Biochemist: The target is ribonuclease VapC from Bacteria, and the binder is a nanobody.
Target sequence: MTVAPTHLLDTSVYSQVLKPRPLPSVVRRWQQLGDDRLAISSICEAELLYGLALRGSERLYASYERALKDRLRMFAVDRAVAVAFAASKAAQREKGRMVADLDLLIAATAKAHGLVVATTNAKHFNLLEGLAVEDWSQ
Starting binder sequence: EVQLVESGGGLVQPGGSLRLSCTASGMSAAFASMGWYRQAPGNQRELAATIDFLGDTDYADSVKGRFTISRDKNTVYLQMNSLKPEDTAVYYCHLKALYDDDSSPEYWGQGTQVTVSS

A model of the two together, with the target as the first chain:
């Protein structure tokens, strides 16, 4: 690693590598930044692998191993992420909002590491204060 | 800067085998087609094999059944079996990035020599 990541991909962006017709906006942003600037949370990896397990496709899993496995820096849910998650979830509950725990963990990973969340589902993240989000759907 | 670094060329007897590899750096190959072209002296550069980011392959008729292309992330491999003197050429790694349909930049390695002779 000669450079530090700047962006944390959520699953909607990360999974595009496995799609026959990836969104052009995702392809452009990914290639402009390069793999070394991109990271994932272990939660994003878990979501991708769960989707593969549901599909049960040996071909799709082989594509994951060829294209995605070990491609990007991956951040675990450590103490710093846990602290950020707890604070974010408490703040959302105080406001009467229910954001999915997996999205909160991805957002907490981005906050703990100073990363911009790259997503095609910006609405999932826009309500979270103190989080830089880029919409890669456009 | 995008770089394609080839290795694995050399001199081999007819019927022998070689394995070429090429690693791309300076950009992501996550959405790219990668492959090998070859050029014998006095000829035009011609396709040998390609593999796209989904794993779909294409081969020149002259190498089908003898050459196998594969890839792992940003590295592409060409396994060349049952080599013939007509396979003698400089082999160039090629990467075609997937951008908009109107603009798909292509990148080339410096080439590695494969010589098949007695």
């Amino acid at each position: 690693m000669t450079v530090a990541p700047t962006h944390l991909l959520d699953t909607s962006v990360y999974s595009q590598v496995l799609k026959p017709r990836p969104l052009p906006s995702v392809v452009r942003r990914w290639q402009q930044l390069g793999d070394d600037r991109l990271a994932i949370s272990s939660i994003c990896e878990a979501e991708l692998l769960y989707g593969l397990a549901l599909r049960g496709s040996e071909r799709l899993y082989a594509s994951y191993e060829r294209a995605l496995k070990d491609r990007l820096r991956m951040f675990a849910v450590d103490r710093a992420v846990a602290v950020a998650f707890a604070a974010s979830k408490a703040a959302q509950r105080e406001k009467g909002r229910m954001v999915a725990d997996l999205d909160l963990l991805i957002a907490a990973t981005a906050k703990a590491h100073g990363l911009v969340v790259a997503t095609t589902n910006a609405k999932h993240f826009n309500l979270l204060e103190g989080l830089a989000v880029e919409d890669w759907s456009q | 800067e995008v770089q394609l670094v080839e290795s694995g060329g050399g001199l081999v007897q007819p019927g022998g085998s070689l394995r070429l590899s090429c690693t791309a750096s300076g950009m992501s190959a996550a959405f790219a087609s990668m492959g090998w072209y070859r050029q014998a002296p006095g000829n035009q550069r011609e396709l040998a094999a390609t593999i796209d980011f989904l794993g779909d392959t294409d081969y020149a008729d002259s190498v089908k059944g003898r050459f196998t292309i594969s890839r792992d992330k940003n590295t592409v491999y060409l396994q060349m079996n049952s080599l013939k003197p007509e396979d003698t050429a400089v082999y160039y790694c090629h990467l075609k990035a997937l951008y908009d349909d109107d603009s798909s930049p292509e990148y080339w390695g410096q080439g590695t020599q494969v010589t098949v002779s007695s």
Every structure, and every verdict on binding, comes from computed interface scores and not from experiment.
First trial: should I expect A30W+F53K to boost binding? A30 is in CDR1 and F53 in CDR2.

Structural biologist: No, expect a steep predicted decline, so the baseline stays. Counting residues straight along the chain, the binder's A30 sits against the target's W30 and R71, and F53 against the target's V17 and P22. The model finds no reliable placement for either new side chain. One likely reason is size: tryptophan is far bulkier than the alanine it replaces. The two mutations can't be separated.

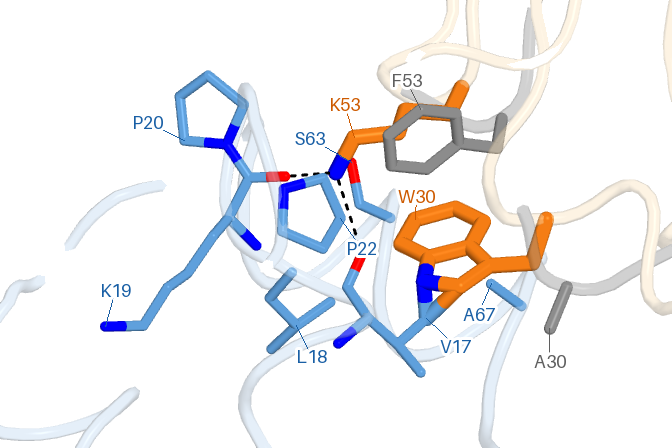
Close-up of A30W+F53K, with old side chains gray, new ones orange and target residues, including V17, P22 and A67, blue. Here and below, any dashes link polar atoms that lie close in one sampled model; the description keeps to bonds found in a majority of the models.

Biochemist: Had the design carried F31Y+F53L, would the binder have held the target more firmly? F31 is in CDR1.

Structural biologist: No, much less firmly, by prediction, and the baseline is unchanged. F31 has the widest reach of any CDR1 side chain here, touching the target's Q16, V17, P22, V27 and W30. Tyrosine keeps the ring but adds a polar hydroxyl, which may sit poorly among those largely nonpolar neighbors. F53L also trades away an aromatic ring beside V17 and P22. The variant's own contacts are too uncertain to read.

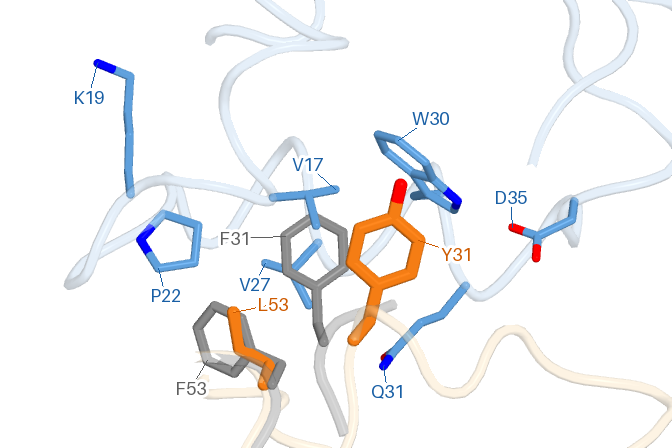
Close-up of F31Y+F53L, laid onto the earlier design's pose, with the target's V17, P22, V27 and W30.

Biochemist: Does S28R+A29P+G55S+L98T reduce the binder's affinity for the target? That covers CDR1, CDR2 and CDR3.

Structural biologist: Yes, the predicted drop is large, and the baseline stands. S28 is the main contact of the four, hydrogen-bonding to the target's W30, D35 and R71. A29 lightly meets R71, G55 lightly meets R66, and L98 grazes P22, V27 and Q31. With S28R, a long, positive side chain arrives near the target's positive R71, a plausible source of trouble. Still, four mutations moved together, and their new contacts are unresolved.

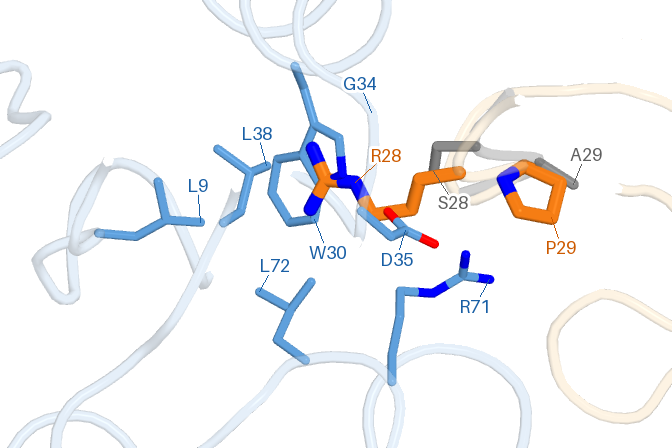
Close-up of S28R+A29P, laid onto the earlier design's pose, with the target's W30, D35 and R71.

Biochemist: How would binding shift if the binder took on S28K+F53W?

Structural biologist: It would likely weaken, though the predicted loss is less severe than in the earlier trials. The baseline remains. This time the contacts can be read. W53 still touches the target's V17 and P22, adds A67, and hydrogen-bonds to V17's backbone. K28, however, loses serine's hydrogen bonds to W30 and R71, keeping only a backbone-to-backbone bond with D35 and contact with G34. A29 gains contacts with W30 and Q31 and a backbone hydrogen bond to R71, while F31 loses Q16 and K73 loses its backbone pairing with R66. Lysine's positive charge near R71 may contribute, but the pair isn't separated.

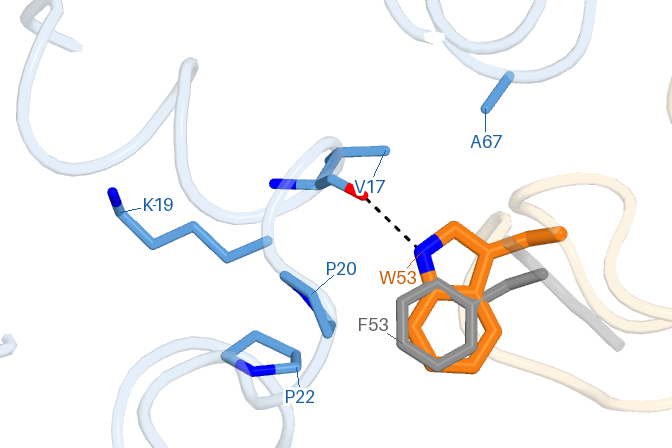
Close-up of F53W from the S28K+F53W variant, with the target's V17, P22 and A67.

Biochemist: Does the A30G+F53L variant retain, exceed or fall short of the baseline's binding?

Structural biologist: It falls far short in the predictions, so nothing carries forward. Glycine removes the small methyl group that A30 places against the target's W30 and R71, and leucine replaces the ring that F53 sets beside V17 and P22. Lost nonpolar contact is a reasonable guess, but the variant's interface isn't modelled reliably enough to confirm it or to divide the blame.

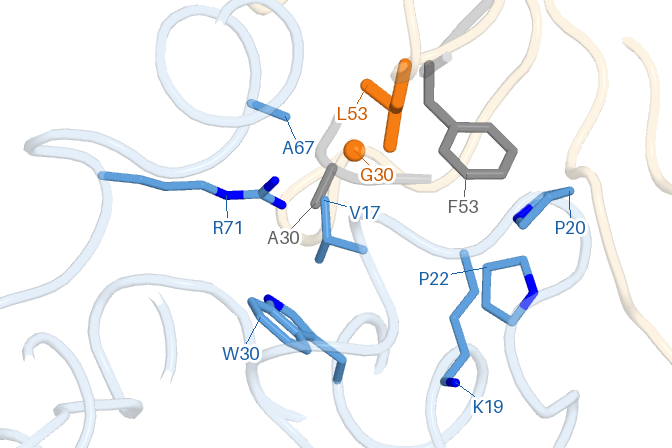
Close-up of A30G+F53L, with the target's V17, P22, W30 and R71.

Biochemist: Should I expect S28A+A30K+L54F+Y99H to boost binding? L54 is in CDR2 and Y99 in CDR3.

Structural biologist: No, expect a sharp predicted decline, and the same baseline. S28A removes the hydroxyl from a residue that hydrogen-bonds to the target's W30, D35 and R71. A30K brings a positive charge toward R71. L54 lies against L18, K19 and P20, with its backbone hydrogen-bonded to R66, and Y99 rests on Q31. The lost hydroxyl may matter, but no trustworthy new contacts show which of the four does the damage.

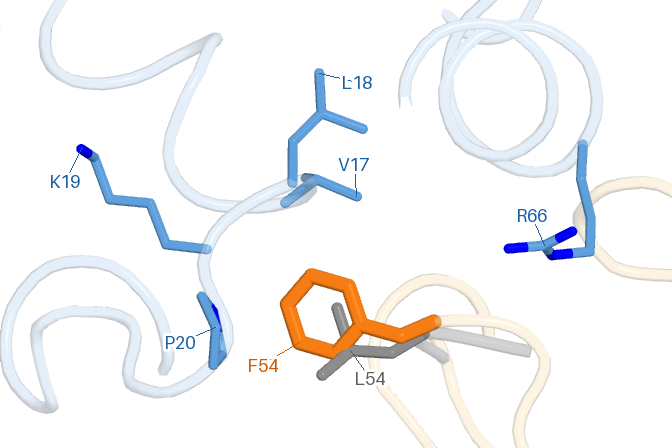
Close-up of L54F, laid onto the earlier design's pose, with the target's L18, K19, P20 and R66.

Biochemist: Had the design carried M27Y+A29Q+F31N+L54T, would it have held on more firmly?

Structural biologist: No, far less firmly, the model predicts, and the baseline holds. M27 and A29 only brush the target, at Q31 and R71 respectively. F31 and L54 do much more, covering nonpolar residues such as V17, P22 and L18. Asparagine and threonine are smaller and more polar, so weaker nonpolar contact is the likeliest explanation. The bundle doesn't say which change matters most, and the new arrangement is unclear.

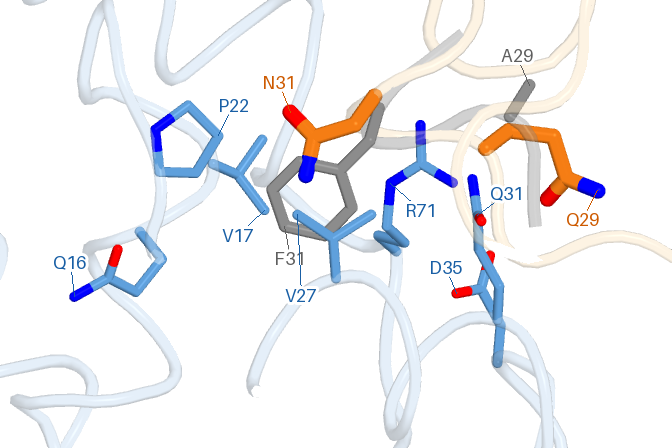
Close-up of A29Q+F31N, laid onto the earlier design's pose, with the target's V17, P22, V27 and R71.

Biochemist: Does S28E+F31W reduce the binder's affinity for the target?

Structural biologist: Yes, heavily, by prediction, and the baseline is kept. Glutamate could in principle attract the target's R71, but S28 also hydrogen-bonds to D35, whose negative charge would repel it. W31 keeps an aromatic side chain near Q16, V17, P22, V27 and W30 but is larger than phenylalanine. Either change could be at fault, and the model can't place them dependably.

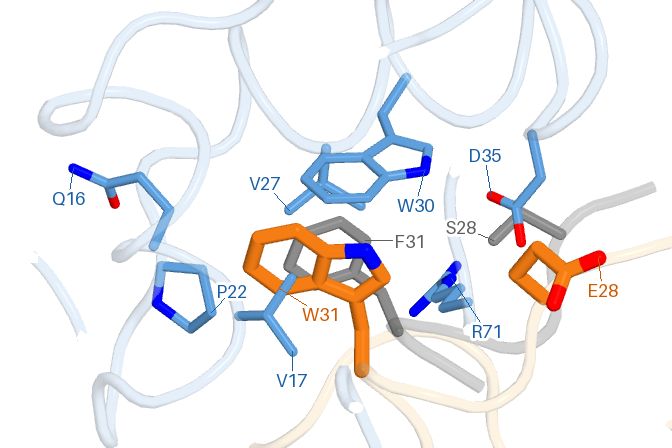
Close-up of S28E+F31W, with the target's V17, P22, W30, D35 and R71.

Biochemist: How would binding shift with S28F+G55D?

Structural biologist: It would probably weaken a great deal, so the baseline stays put. Phenylalanine's side chain can't replace the hydrogen bonds S28 makes to the target's W30, D35 and R71, which is a likely part of the loss. G55 touches R66 only lightly. An aspartate there might be expected to attract that arginine, yet the pair still fails in the prediction, and no dependable contacts show why.

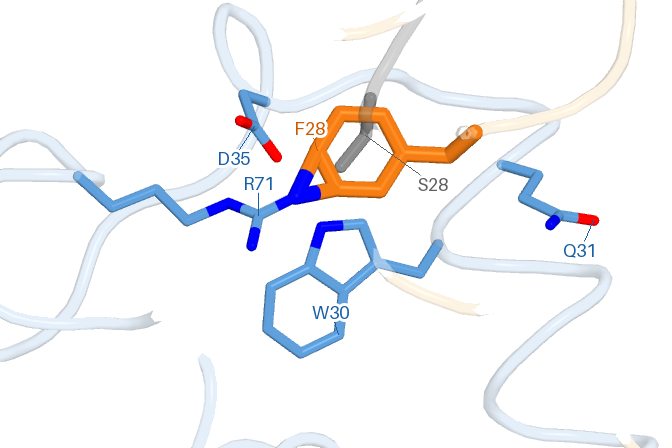
Close-up of S28F from the S28F+G55D variant, with the target's W30, Q31, D35 and R71.

Biochemist: Does K96V+L98E retain, exceed or fall short of the baseline's binding? Both are in CDR3.

Structural biologist: It falls short, by a plain predicted margin, and isn't adopted. K96 has no lasting contact with the target before or after the change. L98 lightly touches P22, V27 and Q31, while E98 keeps only a light touch on V27. Those are small losses, so the contacts don't fully explain the result.

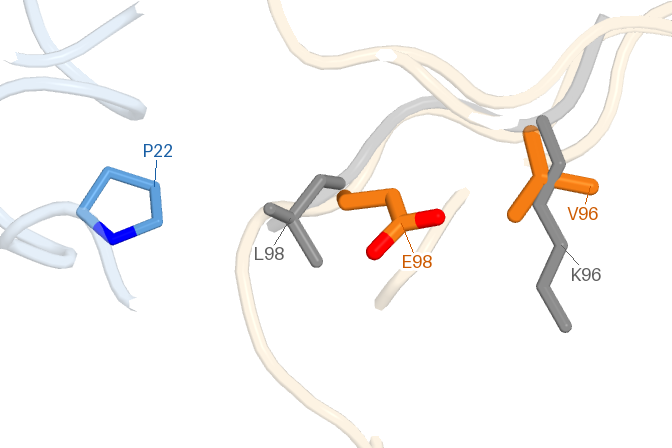
Close-up of K96V+L98E, with the target's P22.

Biochemist: Should I expect D52S+F53S+A97V+S103D to boost binding? These are two CDR2 and two CDR3 positions.

Structural biologist: Yes, a boost is predicted, and this variant becomes the baseline. Surprisingly, S53 gives up F53's contacts with the target's V17 and P22 for a slight touch on A67. V97 adds light contact with V27 to the one with Q31. Positions 52 and 103 show no lasting contact before or after. Elsewhere, S28 gains a backbone hydrogen bond to Q31, while Y99 loses its contact there. The contacts don't reveal which mutation helps, but F53's ring is evidently dispensable in this combination.

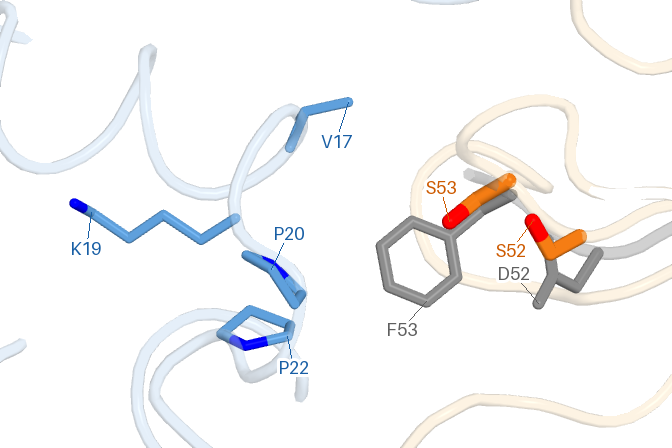
Close-up of D52S+F53S, with the target's V17, K19, P20 and P22.

Biochemist: Working from that new baseline, had the design carried S53G+G55K, would it have held on more firmly?

Structural biologist: No, less firmly, according to the prediction, so S53 and G55 remain. G53 does gain backbone hydrogen bonds to the target's S63 and R66, and S52 gains one to R66. But L54 loses its own to R66, and the binder's R71 now lies close to the target's R71, like charge against like. K55 also puts a positive charge near R66, which may add to the repulsion.

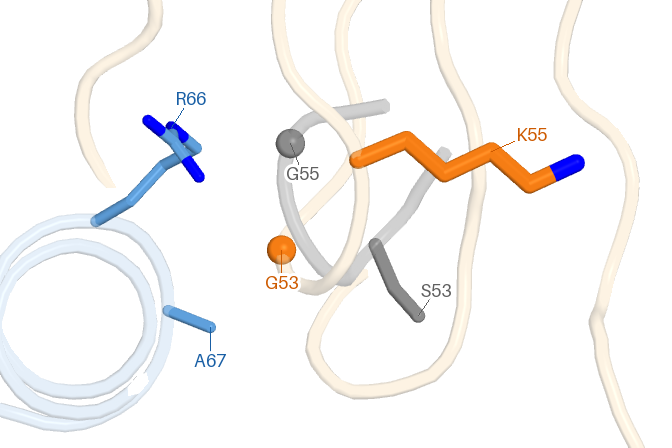
Close-up of S53G+G55K, with the target's R66 and A67.

Biochemist: Does S28R+L54D reduce the binder's affinity for the target?

Structural biologist: Yes, by a large predicted amount, and the baseline is untouched. L54 now rests on the target's L18 and P20, with backbone hydrogen bonds to S63 and R66. Aspartate would put a charge where leucine meets nonpolar side chains, a likely penalty. S28R again brings positive charge near R71. The two effects aren't separated, and the variant's contacts remain unresolved.

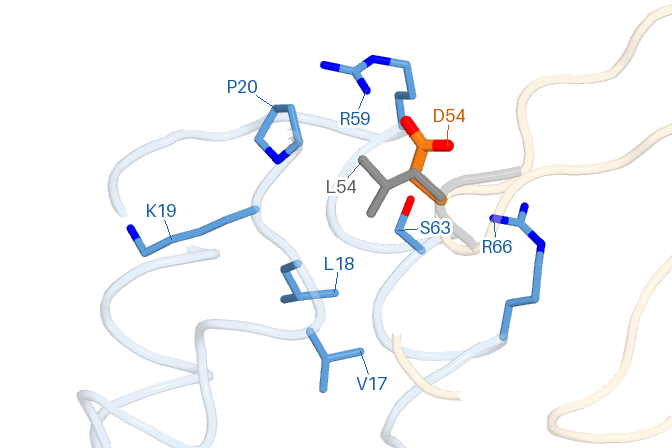
Close-up of L54D, laid onto the earlier design's pose, with the target's L18, P20, R59 and R66.

Biochemist: How would binding shift if the binder took on K96V+L98K?

Structural biologist: It would probably strengthen, and the variant becomes the baseline. V96 still has no lasting contact with the target. K98 retains a light touch on V27 but loses the one on P22, while Y99 regains contact with Q31. That regained contact may help. K96V also appeared with L98E, which was predicted to weaken binding, so lysine looks preferable to glutamate at 98, though the two trials started from different baselines.

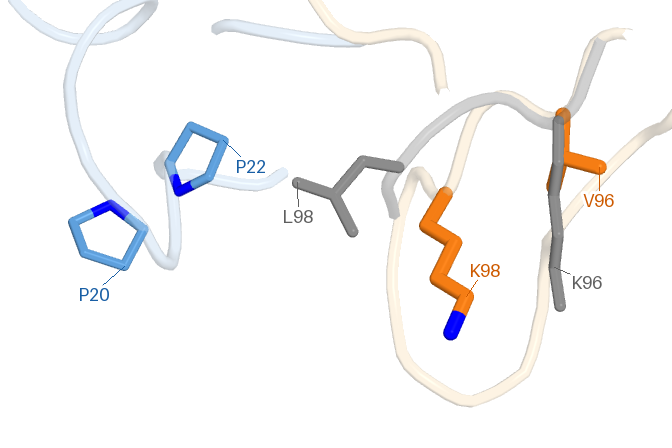
Close-up of K96V+L98K, with the target's P20 and P22.

Biochemist: Does G55L+Y99W retain, exceed or fall short of the baseline's binding?

Structural biologist: It roughly retains it, by prediction, so the baseline isn't replaced. L55 gains contact with the target's A62, S63 and R66. W99 keeps Y99's contacts with V27, R28 and Q31 and adds P24. The binder's D72 also gains a salt bridge with R66. Against that, D100 loses its salt bridge with R28, and L54 loses its backbone hydrogen bond to R66. Gains and losses may simply offset each other.

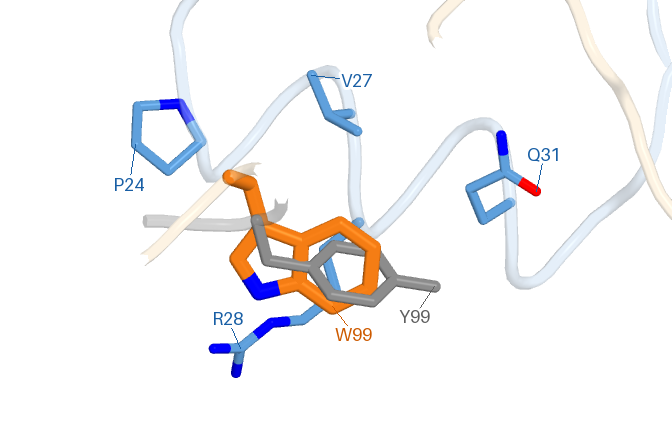
Close-up of Y99W from the G55L+Y99W variant, with the target's P24, V27, R28 and Q31.

Biochemist: Should I expect S28T+F31L+L54Y+G55N to boost binding?

Structural biologist: No, expect a severe predicted decline, with the baseline retained. F31L keeps a nonpolar side chain but loses the aromatic ring that meets the target's Q16, V17, P22, V27 and W30. That loss may count, yet L54Y also alters the contact with L18 and P20. S28T keeps a hydroxyl, so this bundle can't show whether threonine itself is harmful. The new contacts aren't reliably modelled.

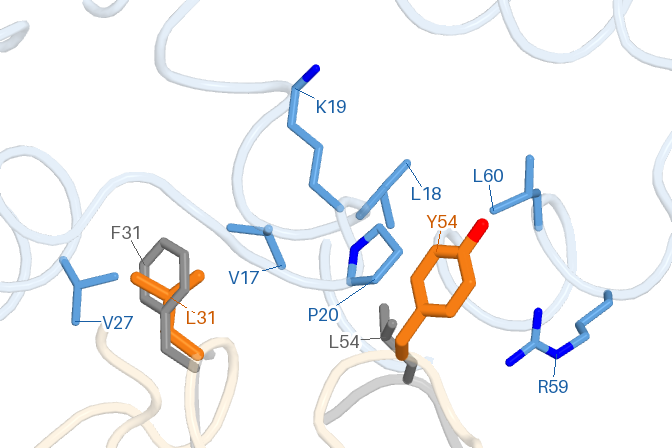
Close-up of F31L+L54Y, with the target's V17, L18, P20 and V27.

Biochemist: Had the design carried S33T+P105T, would it have held on more firmly? S33 is in CDR1 and P105 in CDR3.

Structural biologist: Yes, more firmly, by prediction, and this variant becomes the baseline. Neither position has lasting contact with the target, before or after. The visible change is at S28, which gains a hydrogen bond to the target's W30 and loses the one to R71. That exchange doesn't clearly explain the improvement, so any cause would be indirect and unproven.

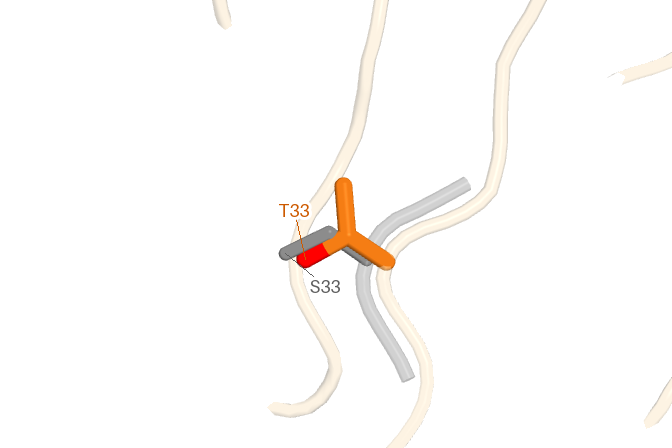
Close-up of S33T from the S33T+P105T variant, with no target residue close enough to be drawn.

Biochemist: Which design is the overall best?

Structural biologist: The last baseline, S33T+P105T on top of the two earlier gains. It is predicted to bind far better than the start, with a confidently modelled interface.
Final binder sequence: EVQLVESGGGLVQPGGSLRLSCTASGMSAAFATMGWYRQAPGNQRELAATISSLGDTDYADSVKGRFTISRDKNTVYLQMNSLKPEDTAVYYCHLVVKYDDDDSTEYWGQGTQVTVSS

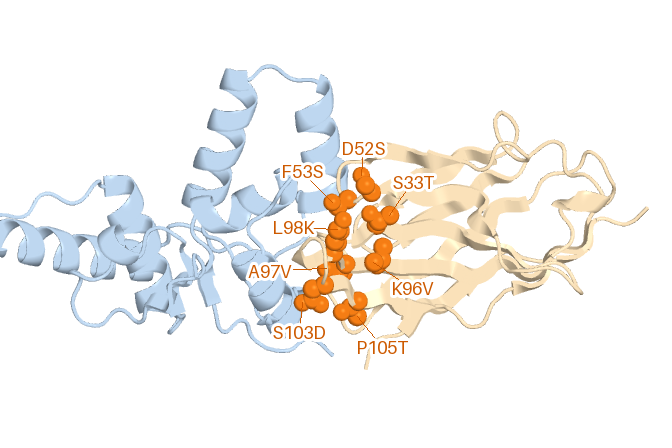
The whole final complex, target pale blue and binder pale orange, with side chains that differ from the start as orange spheres.

Biochemist: So what does this target want from a binder?

Structural biologist: The predictions favor keeping three CDR1 residues: F31, an aromatic side chain among the target's Q16, V17, P22, V27 and W30; A30, small beside W30 and R71; and S28, a small hydrogen-bonding residue near W30, Q31 and D35. Every replacement tried at these positions lost ground, though always alongside other mutations.

In CDR2, they favor L54, nonpolar against L18, with its backbone bonded to S63 and R66. Position 53 is more tolerant: serine arrived with a gain, so a large nonpolar side chain isn't essential there.

The target also offers several arginines. In the final model, D56 pairs with R59, while D100 and D103 pair with R28. Y99 adds contact with V27, R28 and Q31, and tryptophan there, tried with G55L, was about as good. In the framework, K73 hydrogen-bonds to the backbone of E65 and K69, and N74 to R71; neither was varied.

What to avoid, on these predictions, is bulk or charge at 28 and 30, polar replacements at 31, and charge at 54. Nor is acid welcome everywhere: the variants with E28, D54, D55 or E98 all lost ground, though none was tested alone.